# Fitting an antibody Fv to a BrnT family toxin

A tryptophan, with a histidine beside it and an aspartate just before it, marked the site that this antibody Fv faced on a bacterial BrnT family toxin. The structures were predicted by computer, and all outcomes were calculated from their interfaces rather than measured.

Target: MTQLGWDEAKNLRNALKHSVNFLAMKDFDWHSVLESTDDRNNYGETRYTAIGYLKDRLHVCIYTERKGLRRIISLRKANARERRLYEEKTQKTRGKQKNRIDE

Starting Fv: VH: QVQLVESGGVVVQPGGSLRLSCAASGFTFNLFNMHWVRQAPGKGLEWVSLILYNTGRAHYSDSVKGRFTISRDNSKNSLYLQMNSLRTEDTALYYCAKGYVRGGKKKISEAWGQGTLVTVSS VL: QSVLTQPPSASGTPGQRVTISCSGSSASGYISSVNWYQHLPGTAPKLLIYSNYRRASGVPDRFSGSKSGTSASLAISGLQSEDEADYYCAAFERPFVYVFGGGTKLTVL

Co-folded model of the target and the binder:
């Protein structure tokens, strides 16, 4: 069973640095997430980057996954470059259809 | 017009295998996550599996993990569900569903097929 | 057992307001944004509400949703005979692992 967890010391540091508590991930919109892998050398684990909505604002979450357990490493608001990347990747072909609701 | 057409549902014996297909049209298939959802007779909806459009990573309900494999072929606009070690409780109408992409304040819709019936019976 | 608990049935008369509850019971305390579906047997399920309260395309504004903590609610105002259907809440119980509630059969009297 895959669960979402974190180290509370990391959560505190993240909240001080980025003003976002990891608990906010309970409202993360996994329906529309853009996930990528960080294939750099991470000792003993794979890291994932997820860009997606918390309520109405794009955020970037970094987490690891091992044996079905998912641990949050950081969470912050997406910057302008990341927001543009998200829009480009999720709306590339839909950009030709002006004034249409998302499908 | 978005369309999803499932096929491959038949009667099969317990322990058997079966592959379902879902043909997609009317949207850019490779930009959307895809789901399988099932409904057993007299029961509610049960989510089965999800495949991510960009990484192809697959996720499963606990009831099917290890027995079912979701896959997609973007060149054929097709979604698949390989079902192994079938059990009588896998008897259900299997729906294919297109995920949605949330774009700010725009309203969205999902698209679902009409389903293909799998019966696991001796 | 579903992580999301719904009453098995609900009823109302035309013109009334009916609410359908959806309660999370995950041991982790994690329940994502809630979607609501309408299902007429013999047809495909239809998305009504996404992200707790946002109406899907083509859904009348008499359907509304809300969420507080691990509890969510679907409200149908101005109840009509065509609203008779099965209603499901759904959410991610874990990242990328989705779950439906047990469903509520709504009868319009």
């Amino acid at each position: 069973m895959t669960q979402l967890g974190w180290d509370e010391a990391k959560n505190l540091r993240n909240a001080l640095k980025h003003s976002v508590n990891f608990l906010a991930m309970k409202d993360f919109d996994w329906h529309s997430v853009l996930e990528s892998t960080d294939d750099r050398n991470n000792y003993g684990e794979t890291r994932y980057t997820a860009i997606g909505y918390l309520k109405d604002r794009l955020h970037v979450c970094i987490y690891t996954e091992r044996k079905g357990l998912r641990r949050i490493i950081s969470l912050r608001k997406a910057n302008a470059r990341e927001r543009r990347l998200y829009e480009e990747k999720t709306q590339k072909t839909r950009g030709k259809q002006k004034n249409r609701i998302d499908e | 017009q978005v369309q999803l057409v499932e096929s491959g549902g038949v009667v099969v014996q317990p322990g058997g295998s079966l592959r379902l297909s879902c043909a997609a049209s009317g949207f850019t298939f490779n930009l959307f996550n895809m789901h399988w959802v099932r409904q057993a007779p007299g029961k509610g909806l049960e989510w089965v599996s999800l495949i991510l459009y960009n990484t192809g990573r697959a996720h499963y309900s606990d009831s099917v993990k290890g027995r079912f494999t979701i896959s997609r072929d973007n060149s054929k606009n097709s979604l698949y569900l390989q079902m192994n070690s079938l059990r009588t409780e896998d008897t259900a109408l299997y729906y294919c569903a297109k995920g949605y992409v949330r774009g700010g304040k725009k309203k969205i819709s999902e698209a679902w097929g009409q389903g293909t019936l799998v019966t696991v019976s001796s | 057992q579903s992580v999301l608990t719904q009453p098995p049935s609900a009823s109302g008369t035309p013109g009334q307001r009916v609410t359908i509850s959806c309660s999370g019971s995950s041991a982790s305390g994690y329940i994502s944004s809630v979607n609501w579906y309408q299902h007429l047997p013999g047809t495909a399920p239809k998305l009504l509400i996404y992200s707790n309260y946002r109406r899907a395309s083509g859904v009348p504004d008499r359907f509304s949703g809300s969420k507080s903590g691990t509890s969510a609610s679907l409200a149908i105002s101005g109840l009509q005979s065509e609203d008779e259907a099965d209603y499901y809440c759904a959410a991610f119980e874990r990242p990328f692992v989705y779950v439906f509630g047990g469903g509520t059969k709504l009868t319009v009297l």

Numbering is sequential along each chain, not a standard antibody scheme. Antibody residues are marked heavy-chain or light-chain, and unmarked residues belong to the target. Each trial was compared with the reference, the best design up to that point.

## Trial 1

Heavy-chain I108T changed a residue with no lasting target contact, and light-chain F96Y changed a CDR-L3 ring lying against Trp30, Val33 and Glu35. The pair's effect on the target: a probable wash, so the reference stood. The new hydroxyl hydrogen-bonded to Glu35 and Tyr63, but bonds lost elsewhere, to Ser32 and Trp30, may have offset that gain.

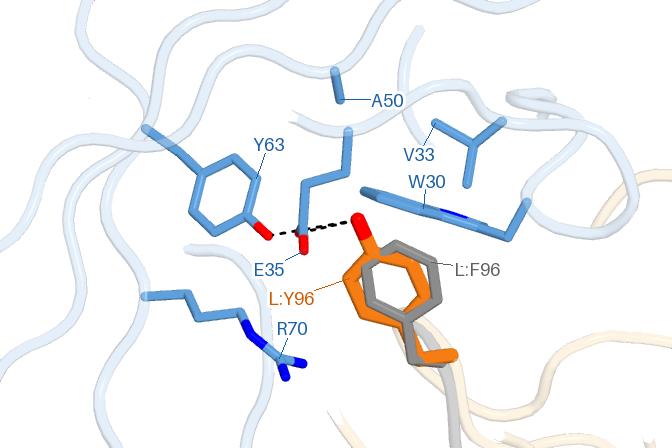
Light-chain F96Y near Trp30, Val33, Glu35 and Tyr63, with the old side chain gray, the new one orange and target residues blue. In every panel, a dashed line is a polar contact in that particular model; only those that persist from model to model count as bonds in the text.

## Trial 2

Heavy-chain R57K replaced a CDR-H2 arginine that formed salt bridges with Glu35 and Glu65 and bonded to Tyr48. Light-chain N35H altered a hydrogen-bond partner of His31, and light-chain F92M removed a ring from Trp30 and His31. The changes were predicted to hurt binding severely and were dropped. No reliable pose emerged, so the cause remained unclear, though lysine keeps arginine's charge without its broad hydrogen-bonding group.

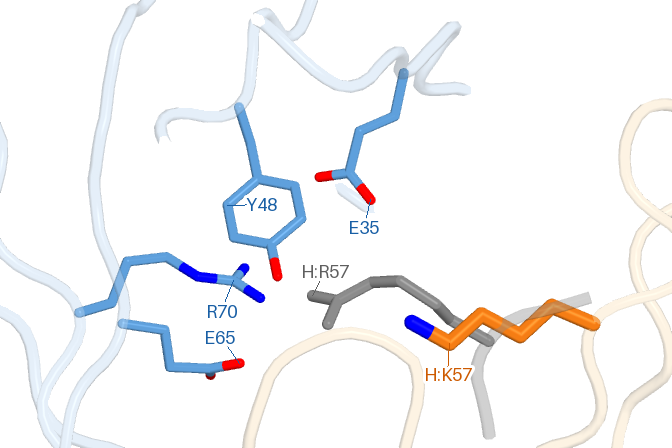
Heavy-chain R57K with Glu35, Tyr48, Glu65 and Arg70.

## Trial 3

Heavy-chain Y100F took the hydroxyl off a CDR-H3 ring touching His31. Light-chain P95L replaced a proline nestled against Leu4, Trp30 and Arg70. Introduced into the binder, they gave a badly compromised predicted affinity and were discarded. The Fv could not be placed with confidence; proline's rigid ring may have been shaping CDR-L3.

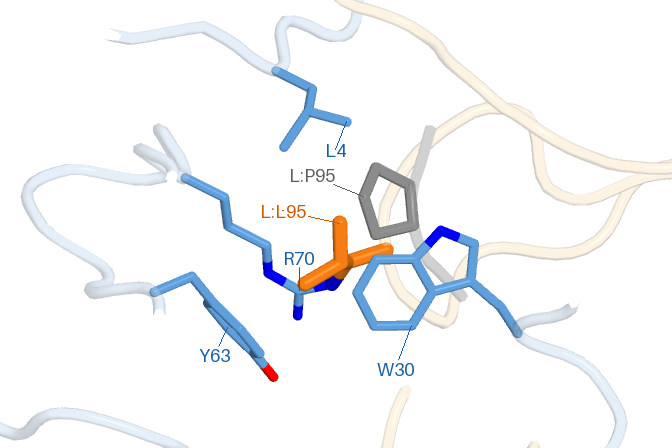
Light-chain P95L with Leu4, Trp30, Tyr63 and Arg70.

## Trial 4

Light-chain G29A and Y30F lay in CDR-L1. The glycine's backbone bonded to Lys26, while the tyrosine touched Leu4 and Lys26 and bonded to Trp30. There was reason to expect weaker binding, so the reference stayed. The alanine held no contact and the phenylalanine only grazed Lys26, suggesting that the loop had used glycine's flexibility, the hydroxyl, or both.

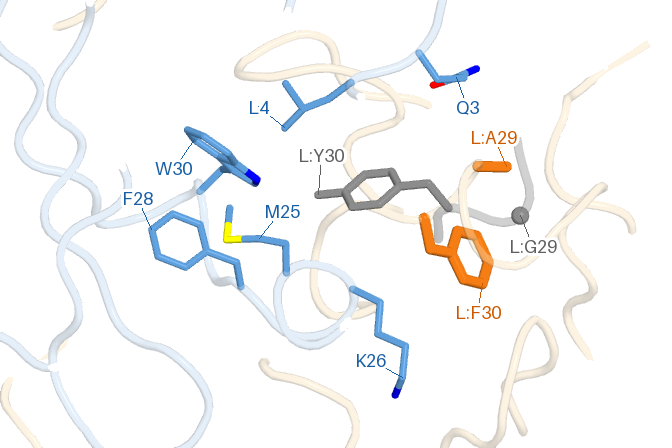
Light-chain G29A and Y30F near Leu4, Lys26 and Trp30.

## Trial 5

Heavy-chain L31I changed a CDR-H1 residue touching Thr93. Heavy-chain Y53L and G104R changed residues with only faint contacts, the former with Leu34, Lys89 and Thr90, the latter with target Tyr53. The verdict on the target: probable improvement, and this became the reference. In a shifted pose, the isoleucine met Lys89, Thr90 and Gln91, the leucine settled against Leu34, and CDR-H2 gained bonds to Glu35 and Ser36. Closer packing plausibly helped, while the arginine stayed peripheral.

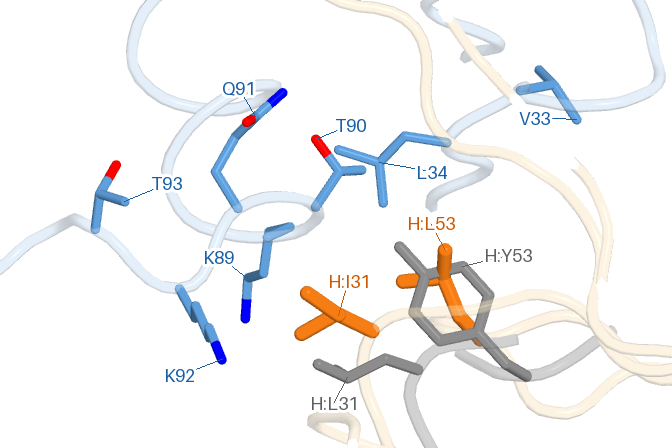
Heavy-chain L31I and Y53L near Leu34, Lys89, Thr90 and Gln91.

## Trial 6

Heavy-chain R57N removed the charge paired with Glu35 and Glu65, and light-chain F92L replaced the ring against Trp30 and His31. The changes were predicted to hurt binding and were not kept. The short, neutral asparagine scarcely reached Glu35, and the leucine retained only Trp30. Either loss could have contributed.

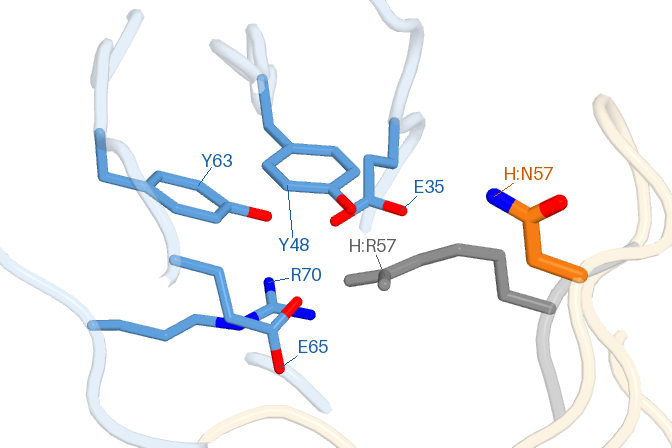
Heavy-chain R57N with Glu35, Tyr48 and Glu65.

## Trial 7

Heavy-chain R57I changed the same salt-bridging arginine. Light-chain Y30L replaced a residue touching Lys26 and bonded to the Met25 backbone, and light-chain Y98D changed a partner of His31. Together they gave a compromised predicted affinity, leaving the reference in place. The pose moved, and although the aspartate still engaged His31, the isoleucine and leucine only brushed the target. A hydrocarbon side chain presumably made a poor partner for the glutamates.

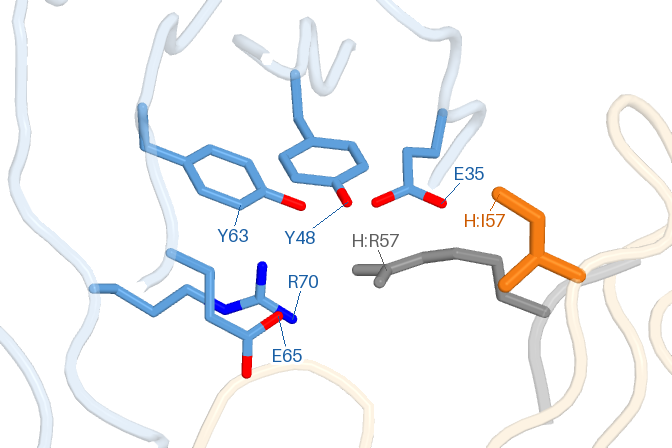
Heavy-chain R57I with Glu35, Tyr48 and Glu65.

## Trial 8

Heavy-chain L53F enlarged the residue against Leu34, and light-chain F92Y added a hydroxyl to the ring against Trp30 and His31. There was reason to expect stronger binding, and both were carried forward. The phenylalanine spanned Leu34, Lys89 and Thr90, and the tyrosine kept its packing while bonding to His31, as heavy-chain Glu110 now did too. Broader nonpolar coverage and a well-placed hydroxyl probably outweighed the contacts lost elsewhere.

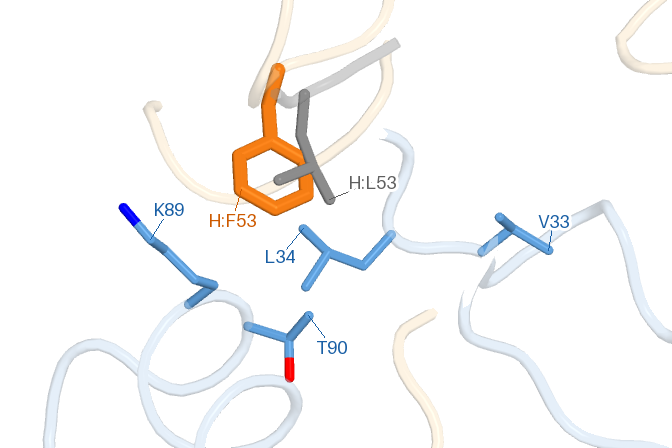
Heavy-chain L53F with Val33, Leu34, Lys89 and Thr90.

## Trial 9

Heavy-chain V101I lengthened a CDR-H3 residue touching Thr90. Light-chain S32G trimmed one that skimmed Met25 through Phe28 and Trp30. Their effect on the target: probable improvement, giving a new reference. Both positions kept the same partners, so their contacts did not explain the gain, although heavy-chain Arg102 recovered a backbone bond to target Ser32.

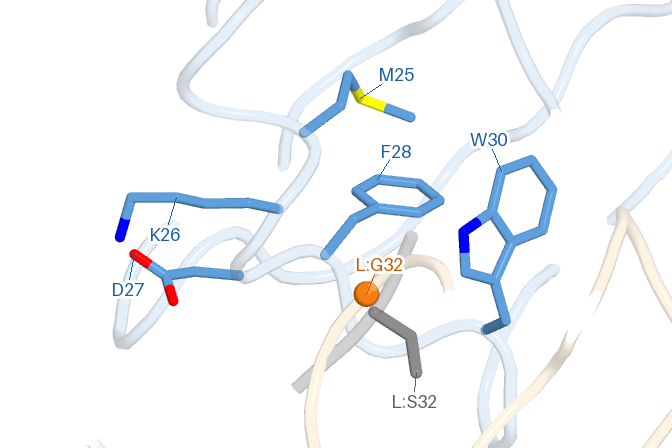
Light-chain S32G with Met25, Lys26, Asp27, Phe28 and Trp30.

## Trial 10

Light-chain S28R replaced a serine bonded to Gln3, and light-chain N35L replaced an asparagine now only loosely near His31. The changes were predicted to help binding and joined the reference. The leucine rested against His31, while the arginine merely grazed Met1 and Gln3. Other light-chain residues gained contacts with Met1, Thr2 and Gln3, so the benefit may have come partly from a better fit to the target's N-terminus.

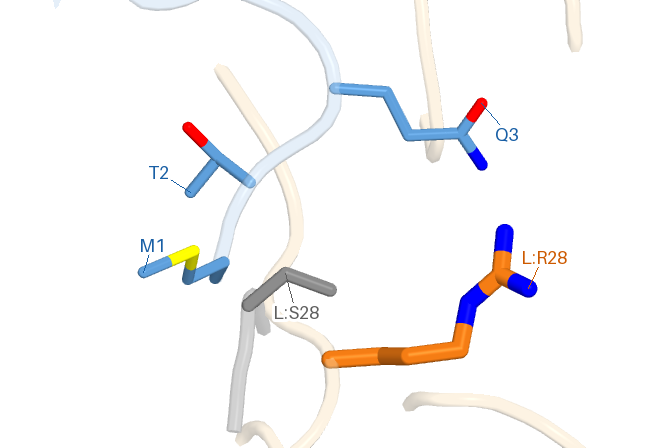
Light-chain S28R with Met1, Thr2 and Gln3.

## Trial 11

Light-chain R28Y and Y50L changed residues in slight contact, the first with Met1 and Gln3, the second with Asp29. Light-chain S33P replaced a serine that touched Asp27 and bonded to the Phe28 backbone. In the binder, these gave a compromised predicted affinity and were set aside. The tyrosine met Gln3 and the leucine stayed marginal. The proline touched Asp27 and Phe28 but, lacking a backbone NH and a hydroxyl, lost the serine's bonds, a likely cost.

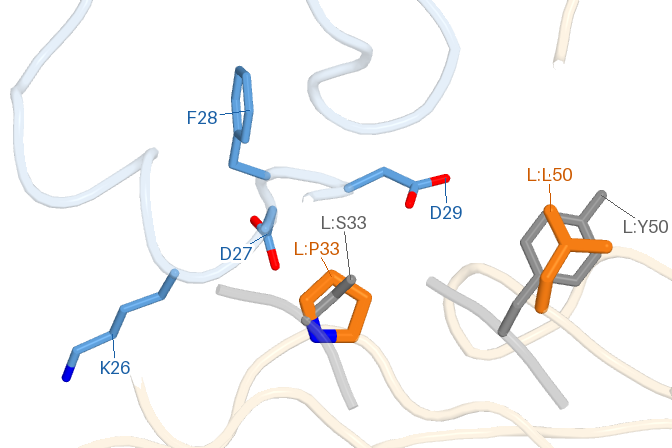
Light-chain S33P and Y50L with Asp27, Phe28 and Asp29.

## Trial 12

Heavy-chain I31G removed the side chain against Thr90 and Gln91, and light-chain S33Q lengthened the serine bonded to Phe28. There was reason to expect much weaker binding, and the reference held. The pose shifted, the glycine hardly reached the target, and the glutamine bonded to the Asp27 backbone instead. Disturbing both chains' footholds at once may account for the size of the loss.

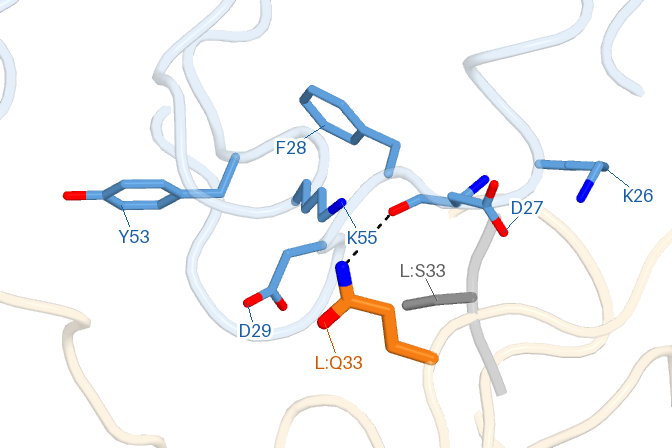
Light-chain S33Q near Asp27, Phe28 and Asp29.

## Trial 13

Light-chain G32R put a long side chain where glycine skimmed Met25, Lys26, Phe28 and Trp30. Light-chain Y98W enlarged a ring touching His31. The result on the target: probable impairment, so neither was kept. The arginine met Lys26 and the tryptophan engaged Trp30 and His31, but the pose moved and CDR-L1 lost contacts with Met1, Thr2 and Leu4. The added bulk may have displaced the loop.

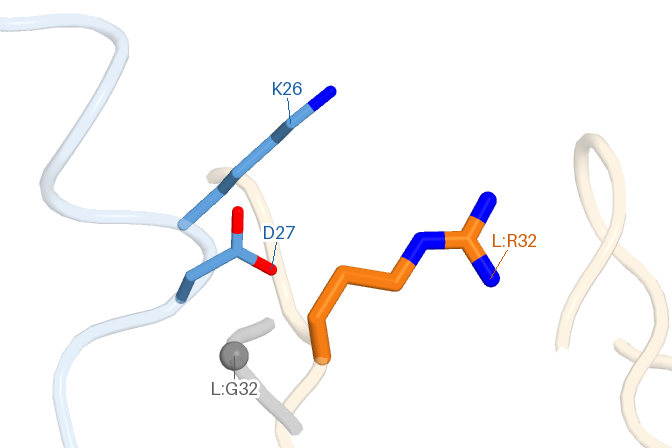
Light-chain G32R near Lys26 and Asp27, with the old binder laid onto the new pose.

## Trial 14

Heavy-chain Y100G removed a tyrosine that bonded to Asp29 and covered His31 and Ser32. Light-chain G29V replaced a glycine whose backbone paired with Met1. The changes were predicted to hurt binding greatly and were rejected. The new glycine barely reached His31 and Ser32, and the valine lost Met1. An emptied space at the center and a less flexible CDR-L1 were both plausible causes.

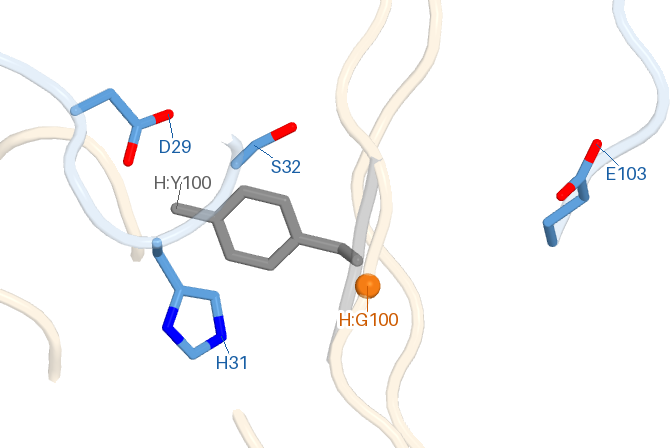
Heavy-chain Y100G near Asp29, His31 and Ser32.

## Trial 15

Light-chain G32Y and S33I enlarged the glycine near Met25 and Lys26 and the serine bonded to Phe28. Introduced together, they gave a compromised predicted affinity, and the reference remained. The tyrosine lay against Met25 and Lys26, and the isoleucine touched Asp29 and made a backbone bond to Lys26. The Phe28 bonds and the CDR-L1 contacts with Met1, Thr2 and Leu4 disappeared, again suggesting that bulk unseated the loop.

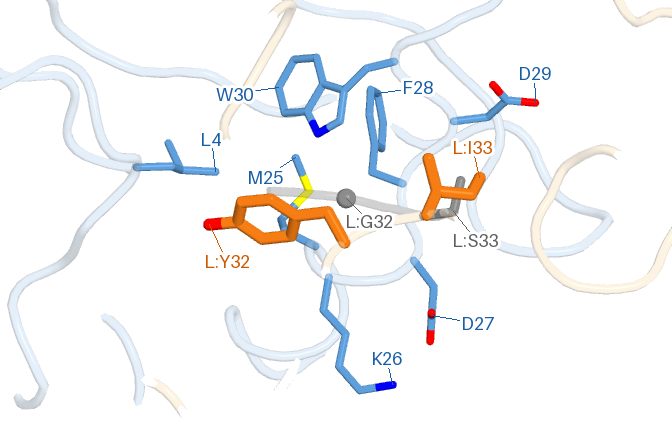
Light-chain G32Y and S33I near Met25, Lys26, Phe28 and Asp29.

## Trial 16

Heavy-chain I31L, against Thr90 and Gln91, and light-chain R28S, loosely near Met1 and Gln3, restored starting residues. Light-chain S33N changed the serine bonded to Phe28. There was reason to expect far weaker binding, so the reference was retained. The leucine made only faint contact and the restored serine none that lasted. The asparagine still bonded to Phe28, but the backbone-to-backbone pairing was gone. These losses probably added up.

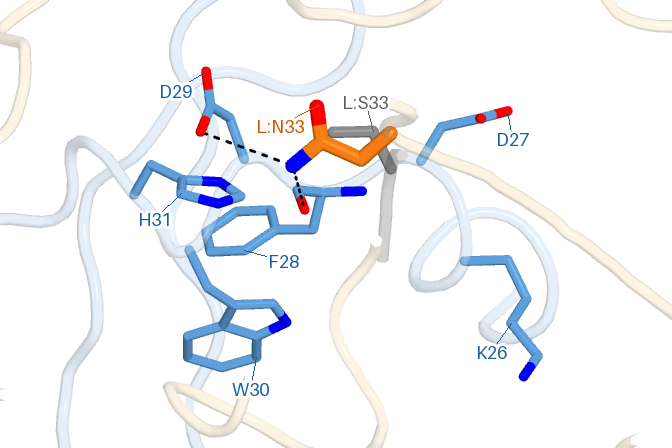
Light-chain S33N near Asp27, Phe28 and Asp29.

## The resulting design

The best design came from trial 10. It carried heavy-chain L31I, Y53F, V101I and G104R and light-chain S28R, S32G, N35L and F92Y. Its interface was modelled with confidence, and its predicted binding was far better than the starting Fv's.

Final Fv: VH: QVQLVESGGVVVQPGGSLRLSCAASGFTFNIFNMHWVRQAPGKGLEWVSLILFNTGRAHYSDSVKGRFTISRDNSKNSLYLQMNSLRTEDTALYYCAKGYIRGRKKKISEAWGQGTLVTVSS VL: QSVLTQPPSASGTPGQRVTISCSGSSARGYIGSVLWYQHLPGTAPKLLIYSNYRRASGVPDRFSGSKSGTSASLAISGLQSEDEADYYCAAYERPFVYVFGGGTKLTVL

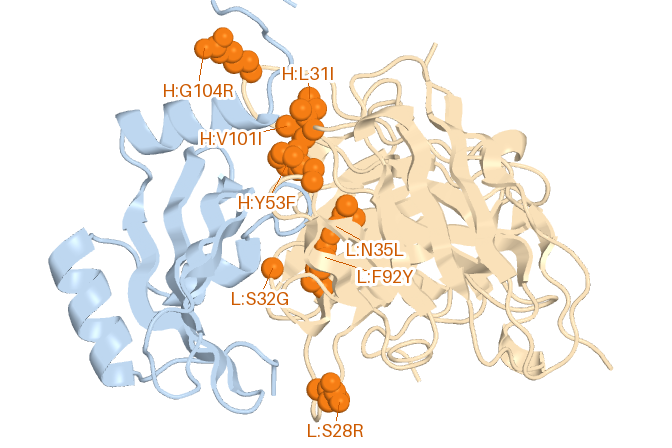
The whole final complex, with the target pale blue, the binder pale orange and side chains that differ from the start as orange spheres.

## What the predictions favored

Mutations always came in groups, so preferences at single positions are inferences.

At the center, the predictions favored rings and nonpolar side chains around Trp30 and His31: light-chain Tyr92, Pro95, Phe96, Tyr98 and Leu35, together with heavy-chain Tyr100. Hydroxyls were well placed where they reached His31 or Asp29. The nearby acidic residues suited arginines, with heavy-chain Arg57 at Glu35, heavy-chain Arg102 at Asp29 and light-chain Arg54 at Asp56, although the last two were never varied.

On one flank, Leu34 and the stretch from Lys89 to Gln91 suited the hydrophobic heavy-chain Ile31, Phe53 and Ile101. On the other, the target's N-terminus and the backbone around Phe28 suited a closely fitting CDR-L1, with small residues at light-chain Gly29, Gly32 and Ser33.

The predictions argued against enlarging those small residues, replacing heavy-chain Arg57 or light-chain Pro95, and cutting heavy-chain Ile31 or Tyr100 down to glycine. A larger side chain could add contacts of its own while the design as a whole lost predicted affinity.